Scientist: The target is the archaeal ribonuclease VapC: MIAVDSNIWIYYLDPTTEEHEKVKSELERVILSEEILTSTIIWMEVSHYLFKVSRLPRGELGGMIKKLLRLSTLRVADFDFAMLNESLDMLSERYRGRIGGRDATILAMMQDFGVKRIMTHDKGFKGLGLEVIDPV

The starting nanobody, numbered sequentially along its chain, is: QVQLQESGGGLVQAGGSLRLSCAASGISFSNYELAWYRQTPGKQRERIAIIFSDGSAIYVDSVKGRFTISRDDAKNTMYLQMNSLIPEDTAVYYCNLAVTERGDRENFWGRGTQVTVSS

Here is the predicted structure of the unmutated complex.
């Protein structure tokens, strides 16, 4: 099981980005080969970005996102009150000064599911005891 | 009872083509992800293609440009067109229907159809 960060989903879903082709190749290989851990808060971030920048009709964009969320290999975690508290502990104690709030939500999710592998273009995940895969 | 049945397998020479079919009963394919898997002896079952309800598809690199997954939801049937076959494509091919509702996930499988590619 591998976690996939918001930036990877954004590059996959926005073909106008420079990173799109590299991300598409690697992410589709992962979609076909293993389970992907994601969360409701990641997809709000992804949706917020794409609805702001995309030139696609909004119905088409919404349909595209909902299609991806139905992938049988996607494990979509709810970002609940317990996960918020864990994220705050990571920000205040465990990773104090090393990560931002968004990264803390991903780390909390990964800890809850025992996942140590992440696909991301964010260098902030390096040096945290994780296997970081950057397809870009 | 949900049942999936593959057909169209057989023996073919390298460079040849085959078209596999998967017909379903007891459930509609509409709105669900469908996939083809294959398995060679001594190896894990490999997902080689996915098709979404809108007809868009994802392929593993080893079959891109040679294989085409398609669906006909009116006939409750999925297809795999296999062109430019090579001996490495020899495997049992399985149809898969994935049902994901409210976070619950259930997979339905066919019995498989043998594809043998001779050099």

Every structure and binding effect here is a computer prediction, not a measurement.

The first trial changes the binder's I to A at position 58 and T to D at 100. I58, in CDR2, rests against target E28, I31 and L32; T100, in CDR3, grazes target R70 and S72. Gain or loss?

Colleague: A large predicted loss, with no reliable pose. Alanine may leave the target's hydrophobic helix surface uncovered, though the aspartate could share the blame.

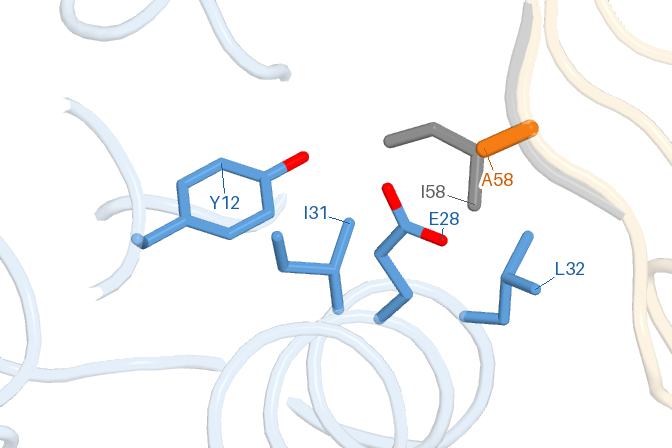
Position 58, I (gray) to A (orange), laid onto the earlier pose, with target Y12, E28, I31 and L32 (blue). In every panel, a dashed line is a polar contact in that particular model; the text goes by what most predictions agree on, which may be fewer bonds.

Scientist: Is binding impaired by I to V at 50 with S to R at 56, both in CDR2? I50 contacts target L32; S56 has no consistent partner.

Colleague: Yes, severely in the prediction, and no dependable pose emerges. Valine may fall short of L32, or arginine may be repelled by target K67.

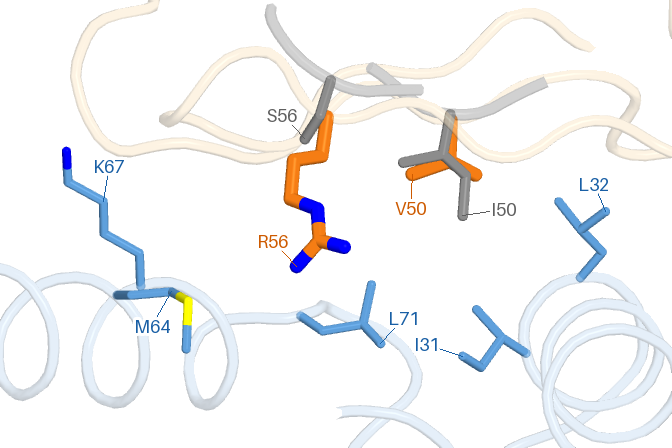
I to V at 50 and S to R at 56, with target I31, L32, M64, K67 and L71.

Scientist: Briefly: T to V at 100 with R to P at 105? T100 grazes target R70 and S72. R105, in CDR3, salt-bridges target E35 and hydrogen-bonds to S72.

Colleague: Predicted binding improves, making this the working design. V100 lies against R70 and P105 against S72, while binder E33 and A98 gain contact with target L71 and S72 respectively. Closer packing apparently outweighs the lost polar bonds.

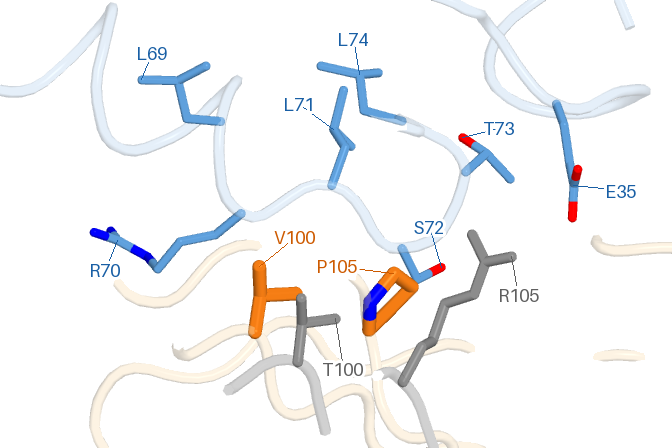
R to P at 105 and T to V at 100, with target E35 and L69 through L74.

Scientist: Gain or loss for E to V at 33 with A to E at 98? E33, in CDR1, touches target L71 and bonds to S72's backbone; A98, in CDR3, rests on S72.

Colleague: A large predicted gain, and the new working design. V33 packs against target R70 and L71, while E98 hydrogen-bonds to both backbone and side chain of S72. Binder V100 also reaches S72, and N107 bonds to it. The pair seems to divide the work well, with a hydrophobe beside leucine and a hydrogen-bond acceptor beside serine.

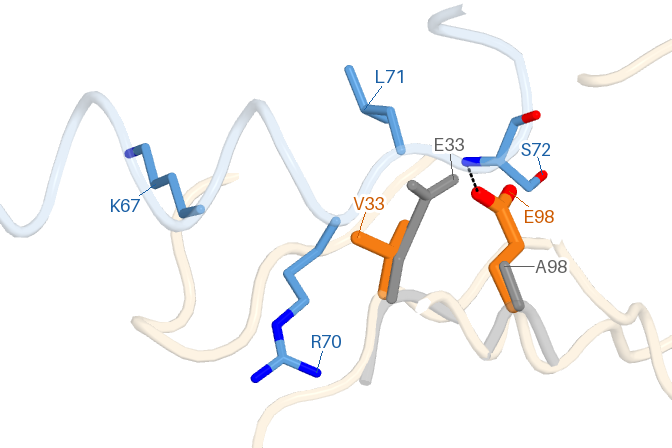
E to V at 33 and A to E at 98, with target K67, R70, L71 and S72.

Scientist: Does binding suffer from F to I at 29, in CDR1, with R to G at 102, in CDR3? Neither steadily touches the target.

Colleague: No, it's predicted to improve, so both join the working design. The new residues have no steady partners either, so contacts don't explain the gain.

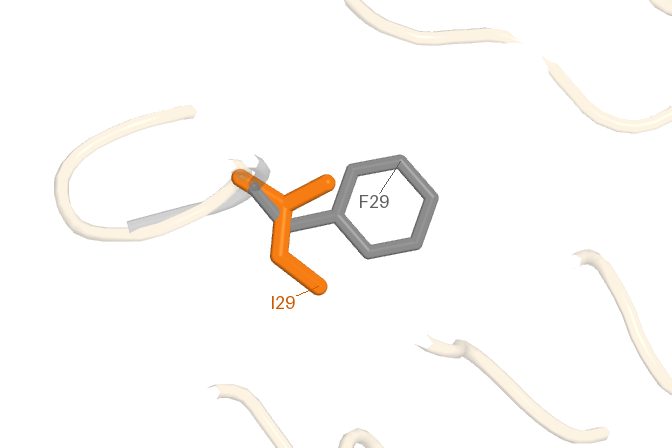
F to I at 29, with no target residue close enough to draw.

Scientist: What about S to Y at 56 with I to E at 58? S56 now hydrogen-bonds to target K67; I58 covers E28, I31 and L32.

Colleague: Predicted binding falls sharply, without a credible pose. Glutamate would put charge against hydrophobic residues and near the like-charged E28; tyrosine may crowd K67.

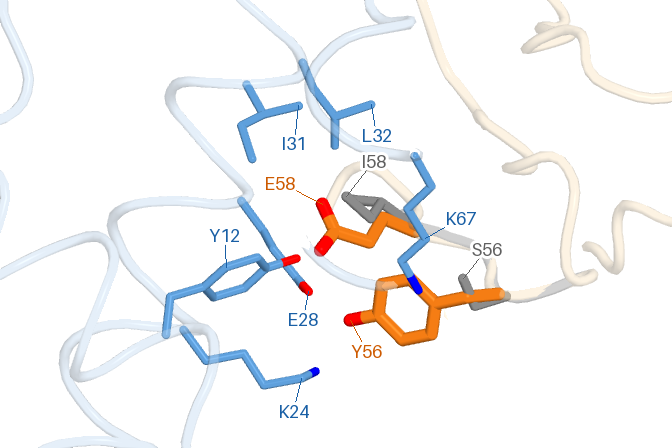
I to E at 58 and S to Y at 56, laid onto the earlier pose, with target Y12, K24, E28, I31, L32 and K67.

Scientist: Is I to L at 58 with E to A at 98 a gain or a loss? I58 sits on that same patch, and E98 bonds to target S72.

Colleague: A large predicted loss, in a different pose. L58 meets target E35, and A98 only brushes L32, L71 and S72. Alanine cannot replace the glutamate's hydrogen bonds, which may unseat the binder; leucine's share is unclear.

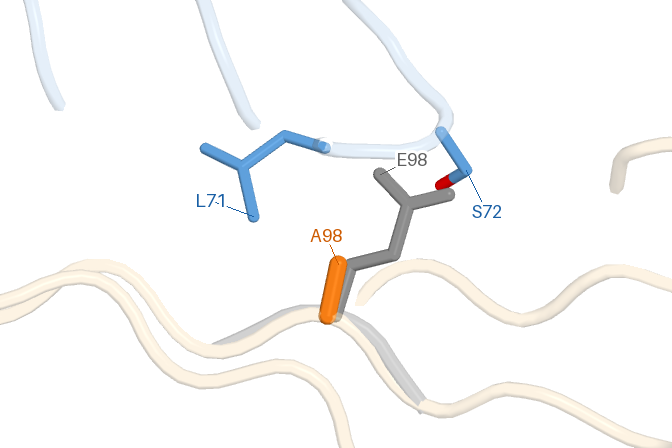
E to A at 98, the earlier binder laid onto the new pose, with target L71 and S72.

Scientist: Is binding impaired by Y to R at 32 with F to I at 52? Y32, in CDR1, skims target R70; F52, in CDR2, spans K67, L68 and L71.

Colleague: Yes, heavily in the model, which finds no trustworthy pose. Isoleucine probably covers less than the ring does, and arginine brings positive charge near R70.

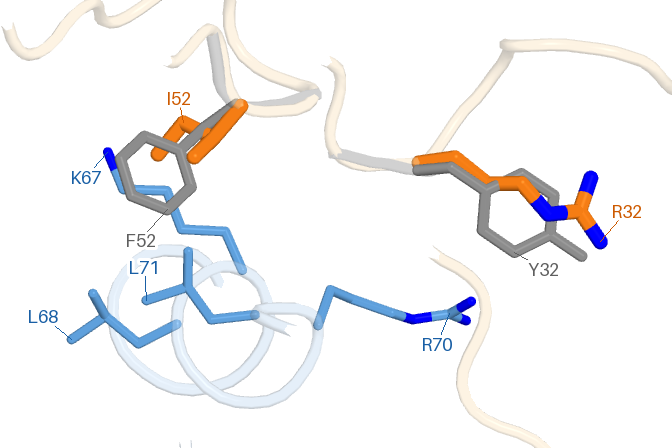
F to I at 52 and Y to R at 32, laid onto the earlier pose, with target K67, L68, R70 and L71.

Scientist: Briefly: S to R at 53 with E to M at 98? S53, in CDR2, grazes target K67; E98 holds S72.

Colleague: Predicted binding weakens and the pose changes. R53 lands on target L32, and M98 on L71, S72 and T73. Methionine offers packing, but that seemingly doesn't make up for the hydrogen bonds, and arginine may also disfavor K67.

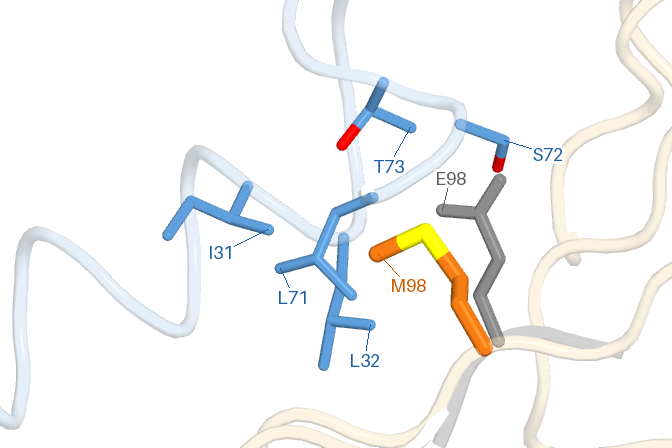
E to M at 98, the earlier binder laid onto the new pose, with target I31, L32 and L71 through T73.

Scientist: Gain or loss for N to D at 31 with E to A at 98? N31, in CDR1, just reaches target R70; E98 bonds to S72.

Colleague: A large predicted loss, with the binder repositioned. D31 skims target L32, and A98 skims L32, L71 and S72. Both returns to alanine shift the pose, implicating position 98, though neither isolates it.

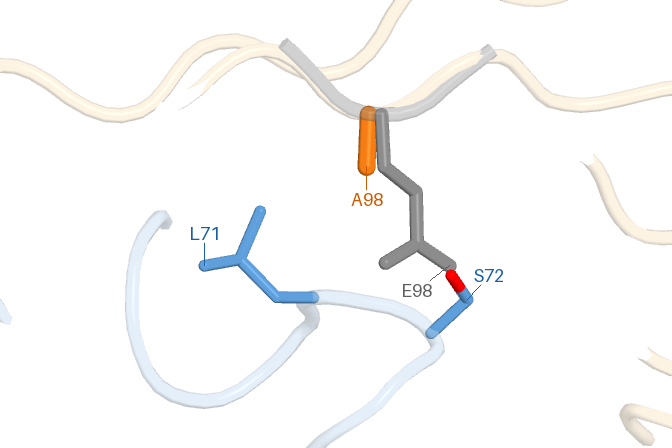
E to A at 98, the earlier binder laid onto the new pose, with target L71 and S72.

Scientist: Does Y to F at 32 with V to I at 100 impair binding? Y32 grazes target R70; V100 packs against R70 and S72 and bonds to R70 through its backbone.

Colleague: Yes, greatly, by prediction. F32 still grazes R70, and I100 adds target L71, but the backbone bond disappears, as does binder N107's bond to S72. The extra bulk may displace CDR3, or tyrosine's hydroxyl may matter.

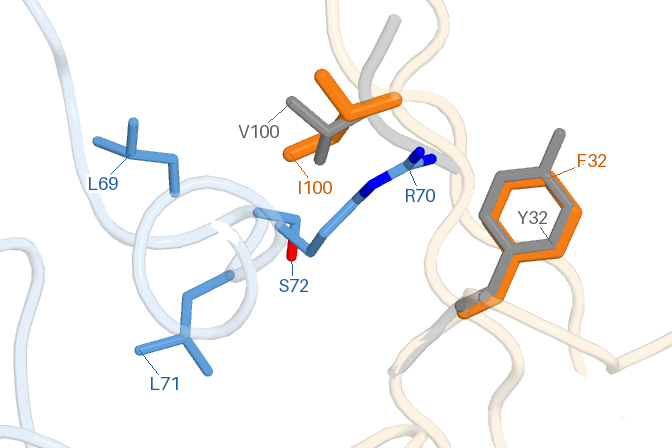
V to I at 100 and Y to F at 32, with target L69 through S72.

Scientist: And Y to F at 32 with V to T at 33? Y32 brushes target R70; V33 lies against R70 and L71.

Colleague: Computed binding drops steeply. F32 loses steady contact, and T33 scarcely reaches L71. Binder N31 gains a backbone bond to R70, but binder I50, D54 and I58 lose packing on target L71, K67 and I31 respectively. Polar threonine may suit the leucine poorly, yet F32 appears in both these losses and could contribute.

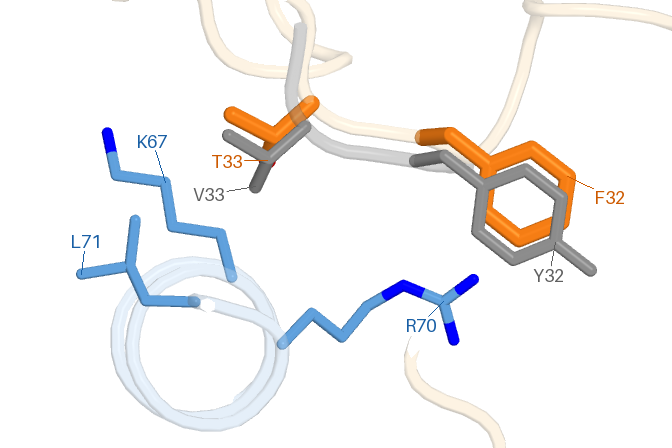
V to T at 33 and Y to F at 32, with target K67, R70 and L71.

Scientist: Gain or loss for I to Y at 58 with E to Q at 98? I58 covers target E28, I31 and L32; E98 holds S72.

Colleague: A large predicted loss, in another pose. Y58 only grazes target E35, while Q98 touches L71 and bonds to S72's backbone and T73. Tyrosine may be too bulky for the isoleucine's place.

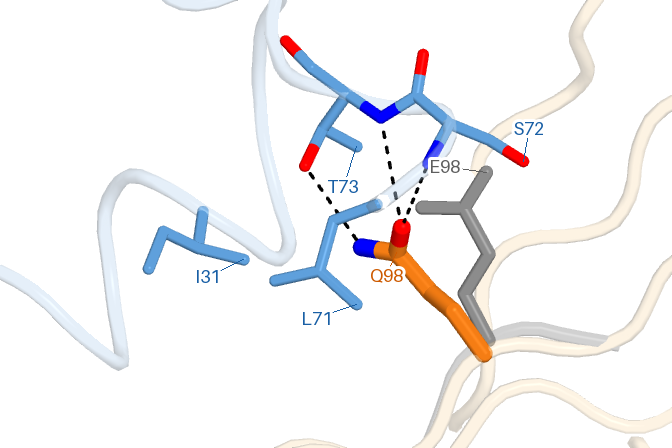
E to Q at 98, the earlier binder laid onto the new pose, with target I31 and L71 through T73.

Scientist: Is binding impaired by I to W at 50 with E to D at 98? I50 now contacts target L32 and L71; E98 bonds to S72.

Colleague: Yes, the predicted loss is large, with no convincing pose. Tryptophan may overfill the space between the leucines, and aspartate may be too short to reach S72.

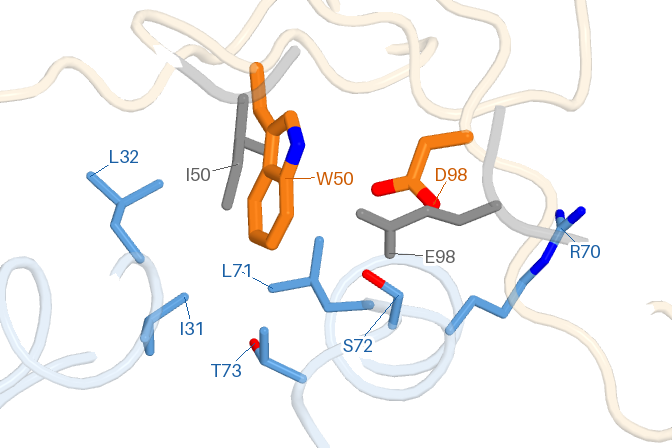
I to W at 50 and E to D at 98, with target I31, L32 and R70 through T73.

Scientist: Briefly: E to Q at 98 with E to Y at 101? E98 bonds to target S72; E101, in CDR3, salt-bridges R70.

Colleague: Modelled binding declines. Q98 keeps the S72 bonds, suggesting that Y58 drove the earlier pose change. Y101 has no steady partner, and the backbone bond to R70 passes from binder V100 to N31. The missing salt bridge is a likely cost.

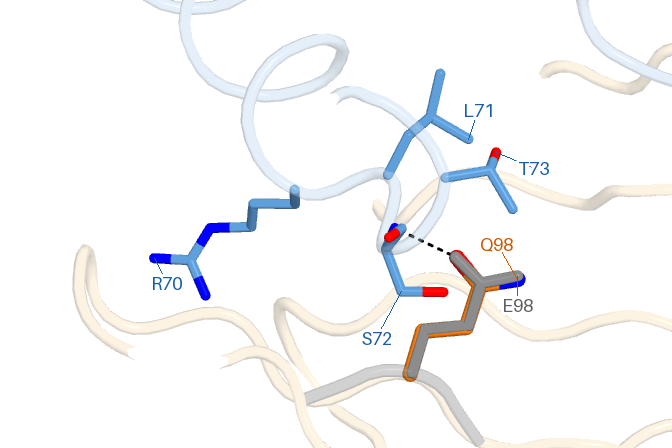
E to Q at 98, with target R70 through T73.

Scientist: Gain or loss for F to Y at 52 with E to F at 98? F52 spans target K67, L68 and L71; E98 holds S72.

Colleague: A large predicted loss, with a changed pose. Y52 moves to target L32, S33, E34 and T73 and bonds to E35's backbone; F98 lies against I31, L32, L71 and T73. These contacts seemingly cannot replace the S72 bonds and F52's original fit.

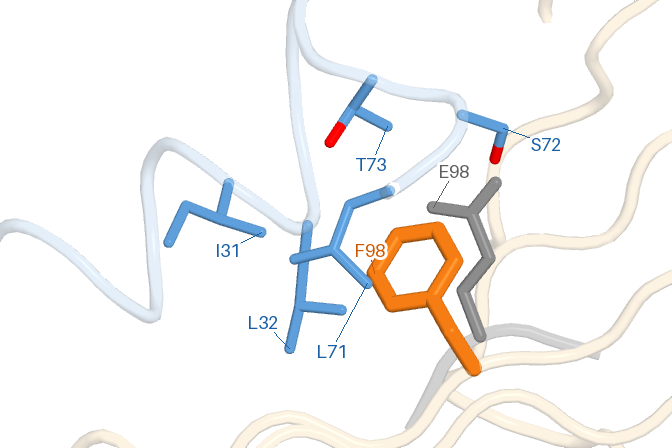
E to F at 98, the earlier binder laid onto the new pose, with target I31, L32 and L71 through T73.

Scientist: Which design is best overall, and what does this target want?

Colleague: The working design from the fifth trial, carrying I29, V33, E98, V100, G102 and P105. It has a confidently modelled interface and far better predicted binding than the start: QVQLQESGGGLVQAGGSLRLSCAASGISISNYVLAWYRQTPGKQRERIAIIFSDGSAIYVDSVKGRFTISRDDAKNTMYLQMNSLIPEDTAVYYCNLEVVEGGDPENFWGRGTQVTVSS

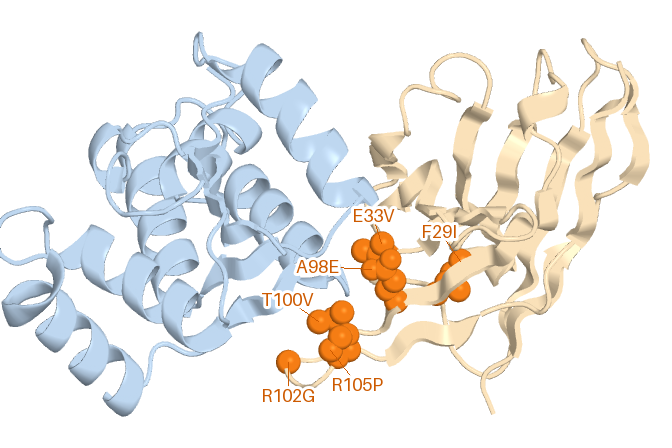
The final complex, target pale blue and binder pale orange, with side chains that differ from the start as orange spheres.

The predictions favor closely fitting hydrophobes on the target's I31, L32, L68 and L71, supplied by binder V33, I50, F52, I58 and V60. Around them, they favor matched polar groups: glutamate at 98 and N107 for target S72, E101 for R70, D54 and S56 for K67, and framework R47 for T73 and I31's backbone. Compact V100 and P105 pack against S72.

Substitutions came in pairs, so individual blame is tentative. Still, the predictions disfavor resizing the hydrophobes or making them polar, replacing Y32, adding positive charge near target K67 or R70, and putting a short or nonpolar side chain at binder position 98.